Q: The target is Topoisomerase I damage affected protein 2 from Pneumocystis, possibly one domain of it. Target sequence: MTNSNCPISCESLRELCNSRLSSVLADTSYKECQAQLWNTEIIHSLLEGLKALAPRYKWILTSSIIETSSNISLGIHSAQGAYWNCEKDGMLTHEWSNQYLRVVLSLSWIQL
The binder is an antibody Fv, its heavy chain marked H: and its light chain L:, each numbered straight through from its first residue. Starting sequences: VH: EVQLVESGGGLVQPGGSLRLSCATSGFTFKDQLFSWVRQPPGKALEWLGFIFSSPEVETTEYSASVKGRFSISRDNSQSILYLQMNTLRAEDSATYYCARLNIGTFTLDYWGQGTSVTVSS VL: DIVMTQSPSSLAVSAGEKVTMSCKSSQSLGYGSSSSRGLAWYQQKPGQSPKLLIYWGRKRYSGVPDRFTGSGSGTDFTLTINGVQAEDLAVYYCKQSSPSGTFGGGTKLELK

A model of the two together, with the target as the first chain:
């Protein structure tokens, strides 16, 4: 389901995501021992930004870092339902990549 | 061309009030972050507060030095930012700047020229 | 609240010299390695409004000469000017890169 009710506009939300992903990952190649630390940094950085911009929402973030190689096959298929308030709650999926890896973010928001 | 222009500065007595305006142009006002920053003569820059100007969500925060006395507001139809200053004190004398905060980097990338406020004592 | 402390408060140099100035924060400016990108530097020439100089701790803003270099991480940050020119005479401020971040006290650069 495409979501047009982004609390800070979808364009601004994607801009924040791209900025914070570039800040943490830049040109980094995939390293399994680092991926957990990178995901923790990505999620923390995004949650701090979202808390500053839209503090009246709870945000649920999932970040998946995927090595891009010639024998890839990590398809990620994700579905979420926000059913509390259809006009205010929602979700967005965002992708980012460099030449070595791809990140798939799932961002969900619930107005309280 | 991105522009921010402050106005409304002047001389005011202690305990008085003053409202500063920041006229903006050259960018879409919606979904922007703005800050007010002041600088007493010969002294350092002091962050005062910010406002996020989303039509659906308004978020403001203030420094401890002005919280409860100053308030930031906006007029989205005219693309104008306001700083209402109440209960003014001599130490509030400064040049007041408005500035845009870049949403991706959280940096103050465009600044106005400033407007001078003097609280006579 | 994070306090930014700059040193020295002023410094005088000859044209062409390399200068280094310090900014220290009371807490880390980011999670993990992202702390190196949580700072910005501003330049204020006499009689002018401040201008953004360095963002993400080390990236030069548009139009900033390559003699300006930012570095540091955690709580310790440095601005370096390699080969000071007369036009660089200004006060330099650091600020945490957040909507509520405060400024340091400034470092004034003068020519001898």
């Amino acid at each position: 389901m495409t979501n047009s009710n982004c609390p800070i506009s979808c364009e601004s939300l994607r801009e924040l995501c791209n900025s914070r992903l570039s800040s943490v990952l830049a040109d980094t190649s995939y390293k399994e021992c680092q991926a957990q630390l990178w995901n923790t940094e990505i999620i923390h950085s995004l949650l701090e930004g979202l808390k500053a911009l839209a503090p009246r929402y709870k945000w649920i973030l999932t970040s998946s870092i995927i090595e891009t190689s010639s024998n890839i096959s990590l398809g990620i298929h994700s579905a979420q339902g926000a059913y509390w308030n259809c006009e205010k709650d929602g979700m967005l999926t965002h992708e980012w990549s460099n030449q070595y890896l791809r990140v798939v973010l799932s961002l969900s928001w619930i107005q309280l | 061309e991105v522009q921010l222009v402050e106005s409304g500065g002047g001389l005011v007595q202690p305990g008085g009030s003053l409202r500063l305006s920041c006229a903006t142009s050259g960018f879409t006002f919606k979904d922007q972050l703005f800050s007010w920053v002041r600088q007493p003569p010969g002294k350092a820059l002091e962050w005062l507060g910010f406002i996020f100007s989303s039509p659906e969500v308004e978020t403001t925060e203030y420094s401890a030095s002005v919280k409860g006395r100053f308030s930031i507001s906006r007029d989205n139809s005219q693309s104008i930012l306001y700083l209402q200053m109440n209960t003014l004190r001599a130490e509030d004398s400064a040049t007041y700047y408005c500035a845009r905060l870049n949403i991706g980097t959280f940096t103050l990338d465009y600044w106005g020229q400033g407007t001078s406020v003097t609280v006579s004592s | 609240d994070i306090v930014m402390t700059q040193s020295p408060s002023s410094l005088a140099v000859s044209a062409g010299e390399k200068v280094t100035m310090s900014c220290k924060s009371s807490q880390s400016l980011g999670y993990g390695s992202s702390s190196s990108r949580g700072l910005a530097w501003y330049q204020q020439k006499p009689g002018q409004s401040p201008k953004l100089l360095i963002y993400w701790g080390r990236k030069r803003y548009s139009g900033v000469p390559d003699r300006f270099t930012g570095s540091g991480s955690g709580t310790d940050f440095t601005l370096t000017i390699n080969g000071v020119q007369a036009e660089d005479l200004a006060v330099y401020y650091c600020k945490q890169s957040s909507p509520s971040g405060t400024f340091g006290g400034g470092t004034k650069l003068e020519l001898k």
How does this design sit on the target?

A: In the model, H:Leu33, H:Phe52, H:Ile103 and H:Phe106 gather around the target's Leu53. H:Phe52 also reaches Ile8, H:Ile103 reaches Ser12 and Glu15, and H:Phe106 reaches Arg20 and Gly49. H:Thr59 hydrogen-bonds to the backbone of Leu53, and the backbone of H:Gly104 bonds to Ser19. On the light chain, L:Tyr31 packs against Thr40, Glu41 and His44, L:Ser33 bonds to Glu41, L:Arg37 bonds to Ser23, L:Trp56 rests on Ser19 and L:Pro99 on Ala52. H:Glu56 has no steady partner. Structures and effects on binding alike are calculated here; no experiment stands behind them.

Q: Take a mutant with H:Thr105Ala, H:Phe106Gln and L:Arg37Lys. How does it compare with the starting design?

A: It is predicted to bind worse, so the starting design remains the parent sequence. H:Phe106 packs on Arg20, Gly49 and Leu53, L:Arg37 bonds to Ser23, and H:Thr105 only grazes Ser19. The mutant has no reliably modelled placement, so its new contacts cannot be read. Swapping an aromatic ring for a polar side chain beside Leu53 may contribute, but the three substitutions are not separated.

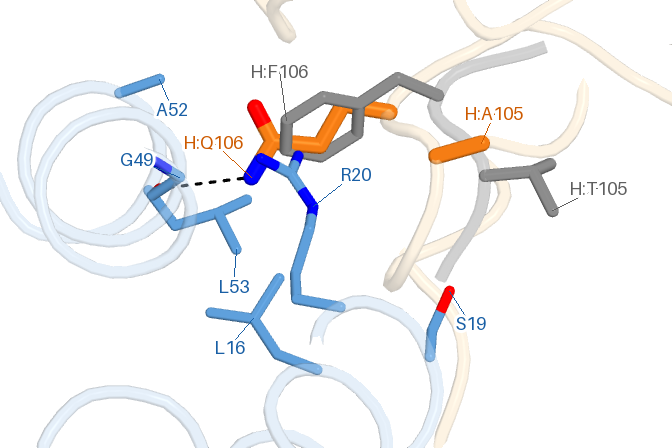
Close-up of H:Phe106Gln and H:Thr105Ala, old side chains gray, new ones orange, and target residues including Arg20, Gly49 and Leu53 blue. The close-ups each come from a single predicted structure, whose polar contacts are dashed; the text counts only contacts that most of the models share.

Q: What about H:Glu56Asn, L:Tyr31Leu and L:Arg37Leu together?

A: This mutant is favored by the calculation and becomes the parent sequence. H:Glu56 has no steady contact, whereas H:Asn56 hydrogen-bonds to the backbone of Ser4, Asn5 and Cys6 and packs along that loop as far as Pro7. L:Leu31 keeps Thr40 and His44 but not Glu41; L:Leu37 packs on Ser23 without the arginine's hydrogen bonds. A neutral side chain at H:56 may suit the loop better than a charged one, though the gain belongs to the trio.

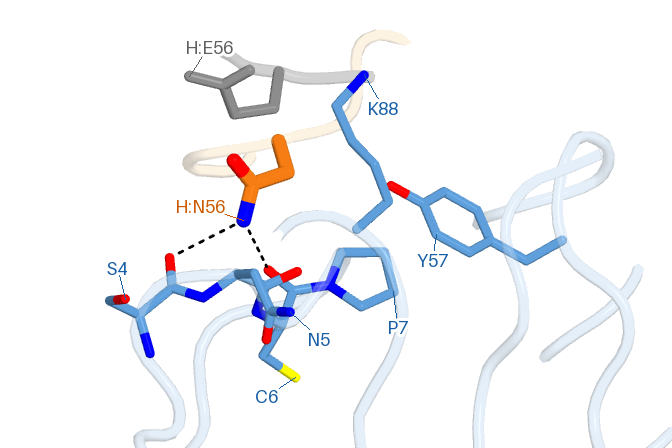
Close-up of H:Glu56Asn beside the target's Ser4, Asn5, Cys6 and Pro7.

Q: And H:Asn102Ser alone?

A: The calculation sees essentially no difference, and the parent sequence stands. H:Asn102 brushes Glu15 at most, and H:Ser102 has no lasting contact. With so little touching the target, there is probably little to lose.

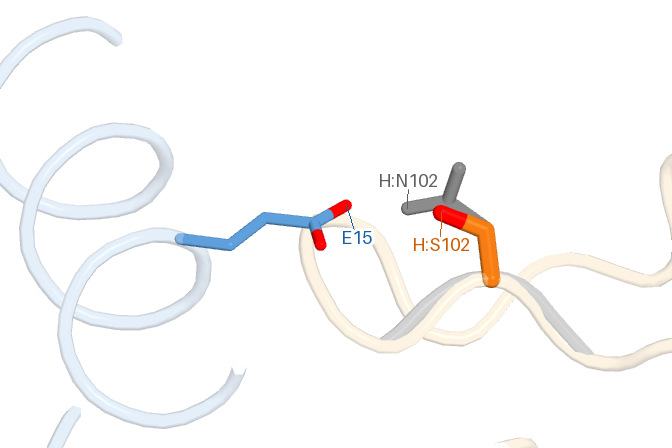
Close-up of H:Asn102Ser near the target's Glu15.

Q: What does H:Phe106Leu do as a single substitution?

A: It is computed to be strongly unfavorable and is not kept. H:Phe106 packs on Arg20, Gly49 and Leu53; with leucine the model finds no dependable pose. Leucine is also nonpolar, so the missing aromatic ring is the likelier problem.

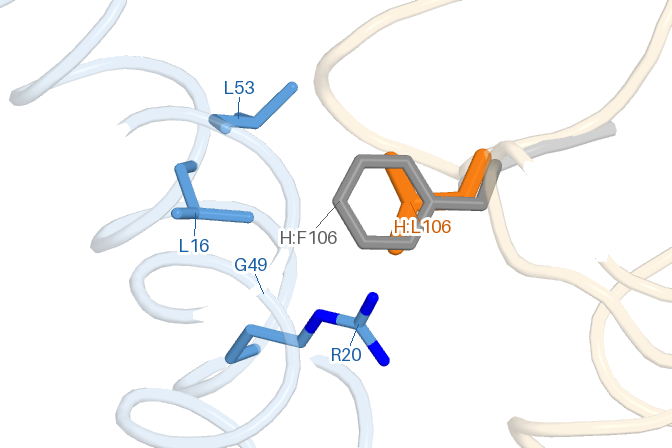
Close-up of H:Phe106Leu with the target's Leu16, Arg20, Gly49 and Leu53.

Q: Suppose H:Phe106Ile is combined with L:Leu31Phe and L:Ser34Phe.

A: That mutant is predicted to destabilize the complex, and the parent sequence is unchanged. H:Ile106 still packs on Gly49 and Leu53 and adds Ala52, but loses Arg20. L:Phe31 gives up its packing on Thr40 and His44, leaving a backbone hydrogen bond to Glu48, while L:Phe34 touches Glu41 and His44. H:Leu33 also loses Leu53. Losing the ring at H:106 may matter again, but the light-chain changes could share the blame.

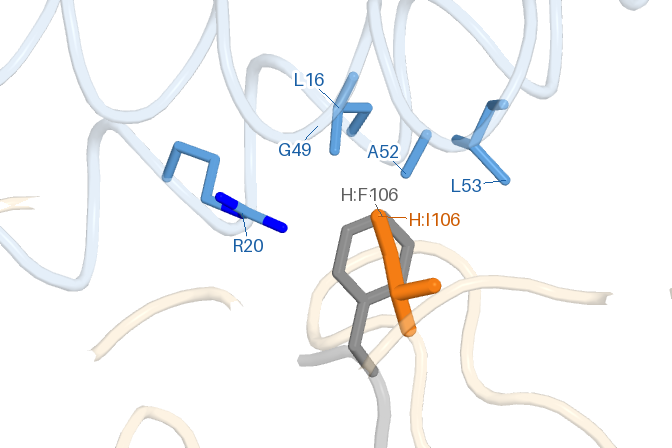
Close-up of H:Phe106Ile with the target's Arg20, Gly49, Ala52 and Leu53.

Q: Could a charge work there? Consider H:Phe106Glu with L:Ser33Arg and L:Leu37His.

A: The combination is disfavored by the calculation and goes no further. H:Glu106 forms a salt bridge with Arg20 but loses the packing on Gly49 and Leu53. L:Arg33 hydrogen-bonds to Thr28 and the backbone of Val24, and L:His37 adds a bond to the backbone of Ser23. Elsewhere, H:Leu33 loses Leu53 and H:Ile103 loses Ser12 and Glu15. The new polar contacts apparently do not make up for the lost nonpolar packing.

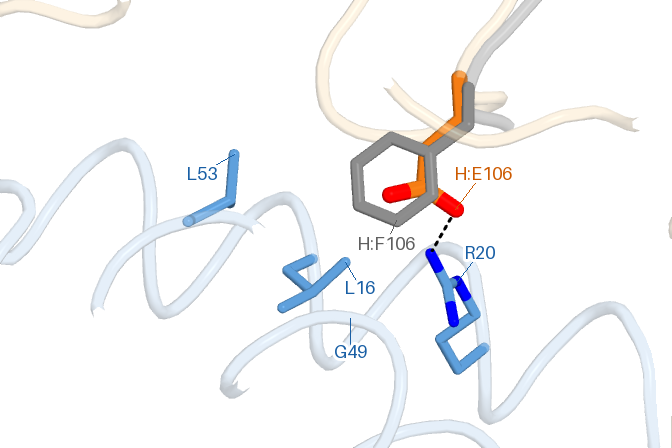
Close-up of H:Phe106Glu with the target's Arg20, Gly49 and Leu53.

Q: Next, H:Asn56Gly, H:Ile103Leu and L:Pro99Ile.

A: This mutant is predicted to bind much worse, leaving the parent sequence in place. H:Asn56 bonds to and packs on the Ser4 to Pro7 loop, H:Ile103 packs on Ser12, Glu15 and Leu53, and L:Pro99 on Ala52. None of the replacements has a trustworthy modelled position. Glycine has no side chain to reach the loop, a possible factor, but the trial cannot assign the loss.

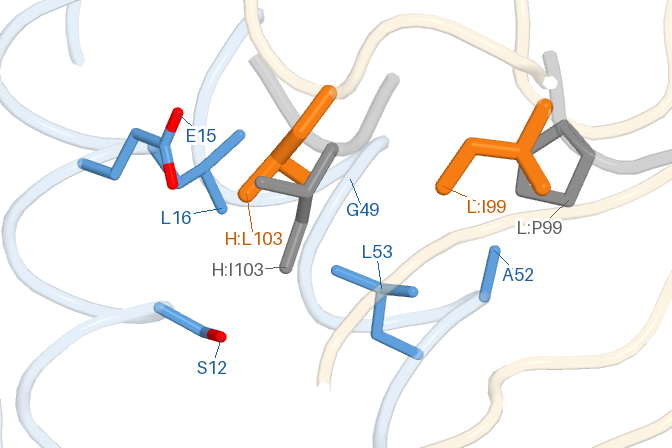
Close-up of H:Ile103Leu and L:Pro99Ile with the target's Ser12, Glu15, Ala52 and Leu53.

Q: How about H:Asp31Glu, H:Val57Met and H:Asn102Asp?

A: Together they are computed to be highly unfavorable, and none is adopted. H:Val57 packs on Pro7, Ala54 and Tyr57 of the target, while H:Asp31 and H:Asn102 make only glancing contact, with Ser9 and Ser12 and with Glu15 respectively. The mutant's pose is too uncertain to interpret. H:Asp102 would place a negative charge near Glu15, which may hurt, but the effects remain tangled.

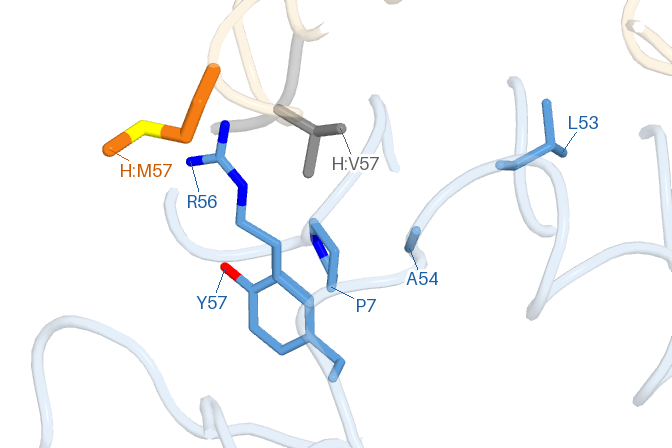
Close-up of H:Val57Met with the target's Pro7, Ala54 and Tyr57.

Q: And H:Ile103Arg, H:Phe106Gln and L:Leu31Tyr?

A: The calculation disfavors this mutant heavily, so the same parent sequence continues. H:Ile103 and H:Phe106 both pack on Leu53, and L:Leu31 packs on Thr40 and His44. No convincing placement emerges for the new side chains. Putting charged and polar groups where two nonpolar ones meet Leu53 is a plausible cause, though L:Leu31Tyr is not tested separately.

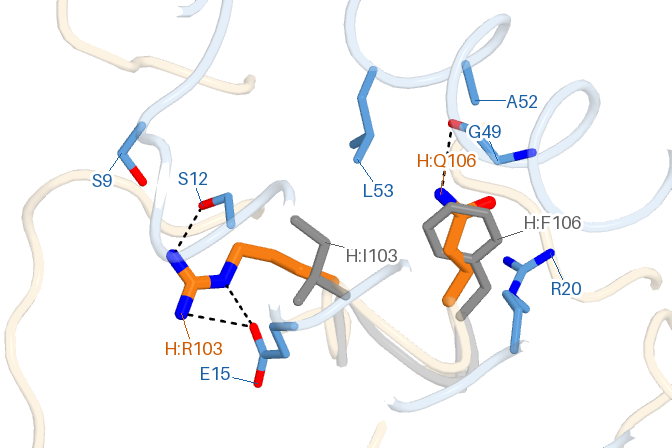
Close-up of H:Ile103Arg and H:Phe106Gln with the target's Glu15, Arg20, Gly49 and Leu53.

Q: What happens with H:Asp31Asn, H:Asn56Tyr and H:Thr59Lys?

A: The mutant is predicted to bind worse and is set aside. H:Tyr56 still packs on Asn5, Cys6 and Pro7 but loses the hydrogen bonds to the loop. H:Lys59 loses the bond to the backbone of Leu53 and keeps only loose contact nearby; H:Asn31 stays marginal. H:Val57 also loses Ala54 and Tyr57. The lost hydrogen bonding may contribute, without showing which substitution is responsible.

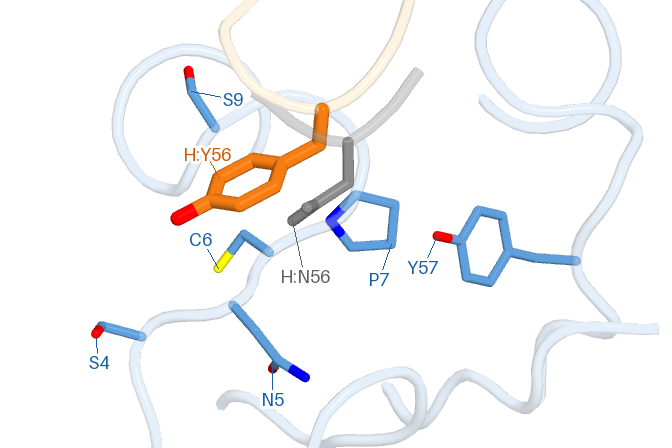
Close-up of H:Asn56Tyr with the target's Asn5, Cys6 and Pro7.

Q: Now H:Phe52Lys, H:Thr105Pro and H:Phe106Asn.

A: This set is predicted to destabilize the complex severely, and the parent sequence holds. H:Phe52 packs on Ile8 and Leu53, H:Phe106 on Arg20, Gly49 and Leu53, and H:Thr105 scarcely meets Ser19. The mutant's own arrangement cannot be modelled with confidence. Two aromatic side chains give way to a charged and a polar one near Leu53, a likely but unseparated cause.

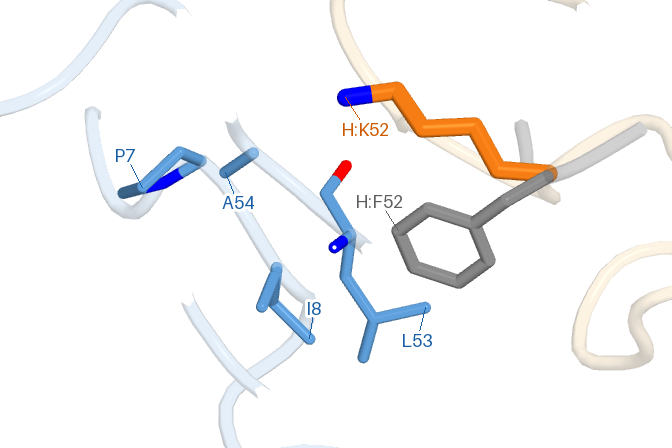
Close-up of H:Phe52Lys laid onto the earlier design's pose, with the target's Ile8 and Leu53.

Q: Try H:Phe29Ser, L:Leu31Tyr and L:Ser34Thr.

A: The mutant is predicted to bind better and is the new parent sequence. L:Tyr31 regains Glu41 alongside Thr40 and His44, and L:Thr34 keeps packing on Glu41. H:Phe29 has no steady contact, and H:Ser29 only skims Glu11 and Ser12. Nearby, H:Asp31 now hydrogen-bonds to Ser12 and the backbone of Ser9, while H:Asn56 loses Pro7 and H:Val57 loses Ala54. The added polar contacts may help, but no single substitution earns the credit.

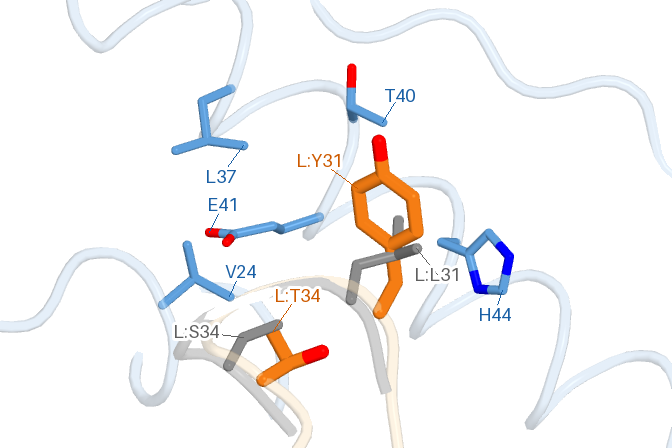
Close-up of L:Leu31Tyr and L:Ser34Thr with the target's Thr40, Glu41 and His44.

Q: From that parent, what does H:Asn56Met do?

A: It is predicted to leave binding about where it was, so asparagine stays. H:Asn56 bonds to the backbone of Ser4 and Cys6 and packs on Asn5 and Cys6; H:Met56 drops those bonds and packs on Asn5 and Pro7. Nonpolar packing may offset the lost bonds.

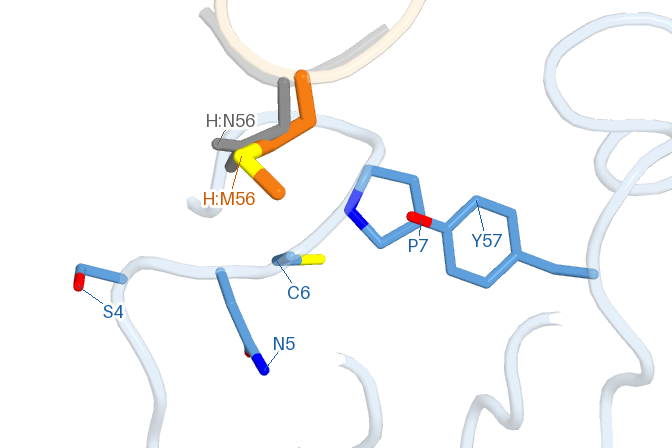
Close-up of H:Asn56Met with the target's Ser4, Asn5, Cys6 and Pro7.

Q: And H:Gly104Ile, again alone?

A: It is computed to be favorable and is carried forward in a new parent sequence. The backbone of H:Gly104 bonds to Ser19 and Arg20; H:Ile104 retains the Arg20 bond and packs its side chain on Glu15 and Leu16. H:Asp31 loses its packing on Ser12, H:Ile103 loses Glu15 and H:Phe106 loses Arg20. The new nonpolar contact with Leu16 probably outweighs these losses.

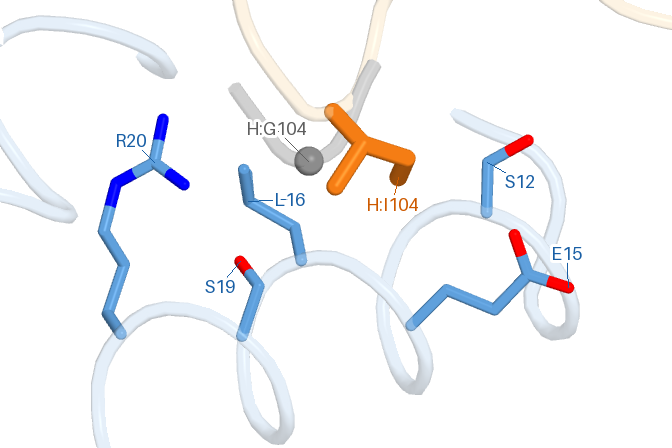
Close-up of H:Gly104Ile with the target's Glu15, Leu16, Ser19 and Arg20.

Q: Consider H:Ser29Phe, H:Ile104Gly and L:Leu37Arg on this parent.

A: The mutant is strongly disfavored by the calculation, and the parent sequence keeps its place. H:Gly104 loses the packing on Glu15 and Leu16, its backbone bonding to Ser19 instead of Arg20. L:Arg37 gains a bond to the backbone of Ser23, yet H:Asp31 loses its bonds to Ser9 and Ser12. Losing the isoleucine side chain is a likely contributor, as H:Gly104Ile is favorable alone; the other two shares are unknown.

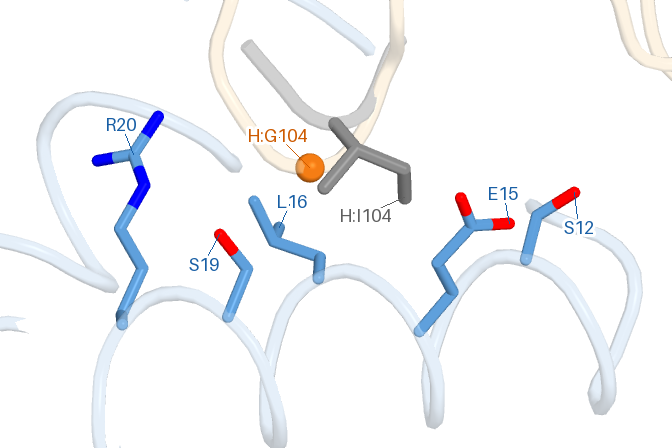
Close-up of H:Ile104Gly with the target's Glu15, Leu16, Ser19 and Arg20.

Q: What of L:Pro99Val?

A: Its predicted effect is close to nil, and proline is retained. Both side chains pack on Ala52, and both are nonpolar, which may be all this spot requires.

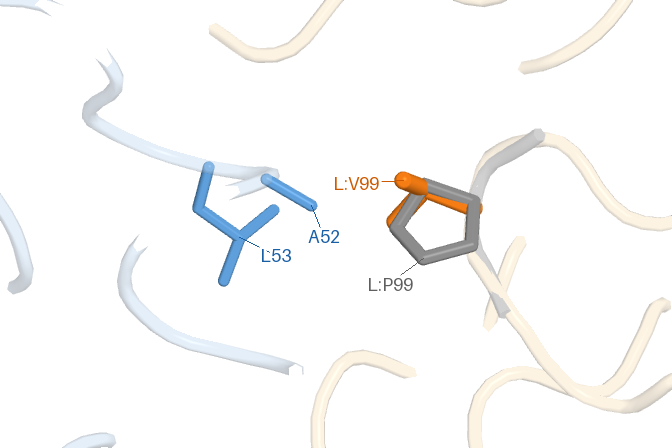
Close-up of L:Pro99Val with the target's Ala52 and Leu53.

Q: Which sequence, then, is the best overall?

A: It is the parent sequence that gained H:Gly104Ile. Relative to the start it carries H:Phe29Ser, H:Glu56Asn, H:Gly104Ile, L:Ser34Thr and L:Arg37Leu, with L:Tyr31 back in place. It is predicted to bind far better than the starting design, though confidence in its modelled interface is only moderate. Final sequences: VH: EVQLVESGGGLVQPGGSLRLSCATSGFTSKDQLFSWVRQPPGKALEWLGFIFSSPNVETTEYSASVKGRFSISRDNSQSILYLQMNTLRAEDSATYYCARLNIITFTLDYWGQGTSVTVSS VL: DIVMTQSPSSLAVSAGEKVTMSCKSSQSLGYGSTSSLGLAWYQQKPGQSPKLLIYWGRKRYSGVPDRFTGSGSGTDFTLTINGVQAEDLAVYYCKQSSPSGTFGGGTKLELK

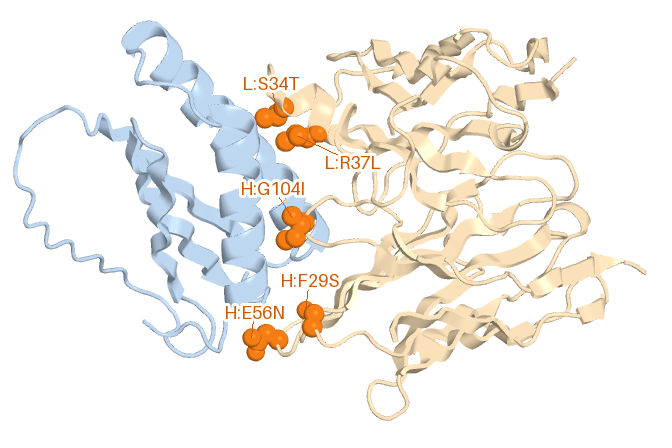
The whole final complex, target pale blue and binder pale orange, with side chains that differ from the start as orange spheres.

Q: What does this target want from a binder?

A: The predictions favor a nonpolar heavy-chain center around the target's Leu53. The clearest requirement is an aromatic H:Phe106: leucine alone is strongly unfavorable, and isoleucine, glutamine, glutamate and asparagine appear only in disfavored combinations. H:Ile104 is the clearest gain, adding nonpolar packing on Leu16 where glycine has none.

Around that center, keeping H:Phe52, H:Val57, H:Thr59 and H:Ile103 is the cautious choice, since their replacements were tried only within unfavorable groups. At H:56, facing the Ser4 to Pro7 loop, asparagine and methionine are predicted to be equivalent; glutamate is less attractive, but that rests on a combined change. L:99 accepts proline or valine against Ala52, and H:102 accepts asparagine or serine.

On the light chain, L:Tyr31 and L:Thr34 near Glu41 and L:Leu37 against Ser23 belong to the favored design, but their individual value is unresolved. The main thing to avoid is trading nonpolar side chains near Leu53 for charged or polar ones: even a new salt bridge to Arg20 comes in a mutant predicted to bind worse.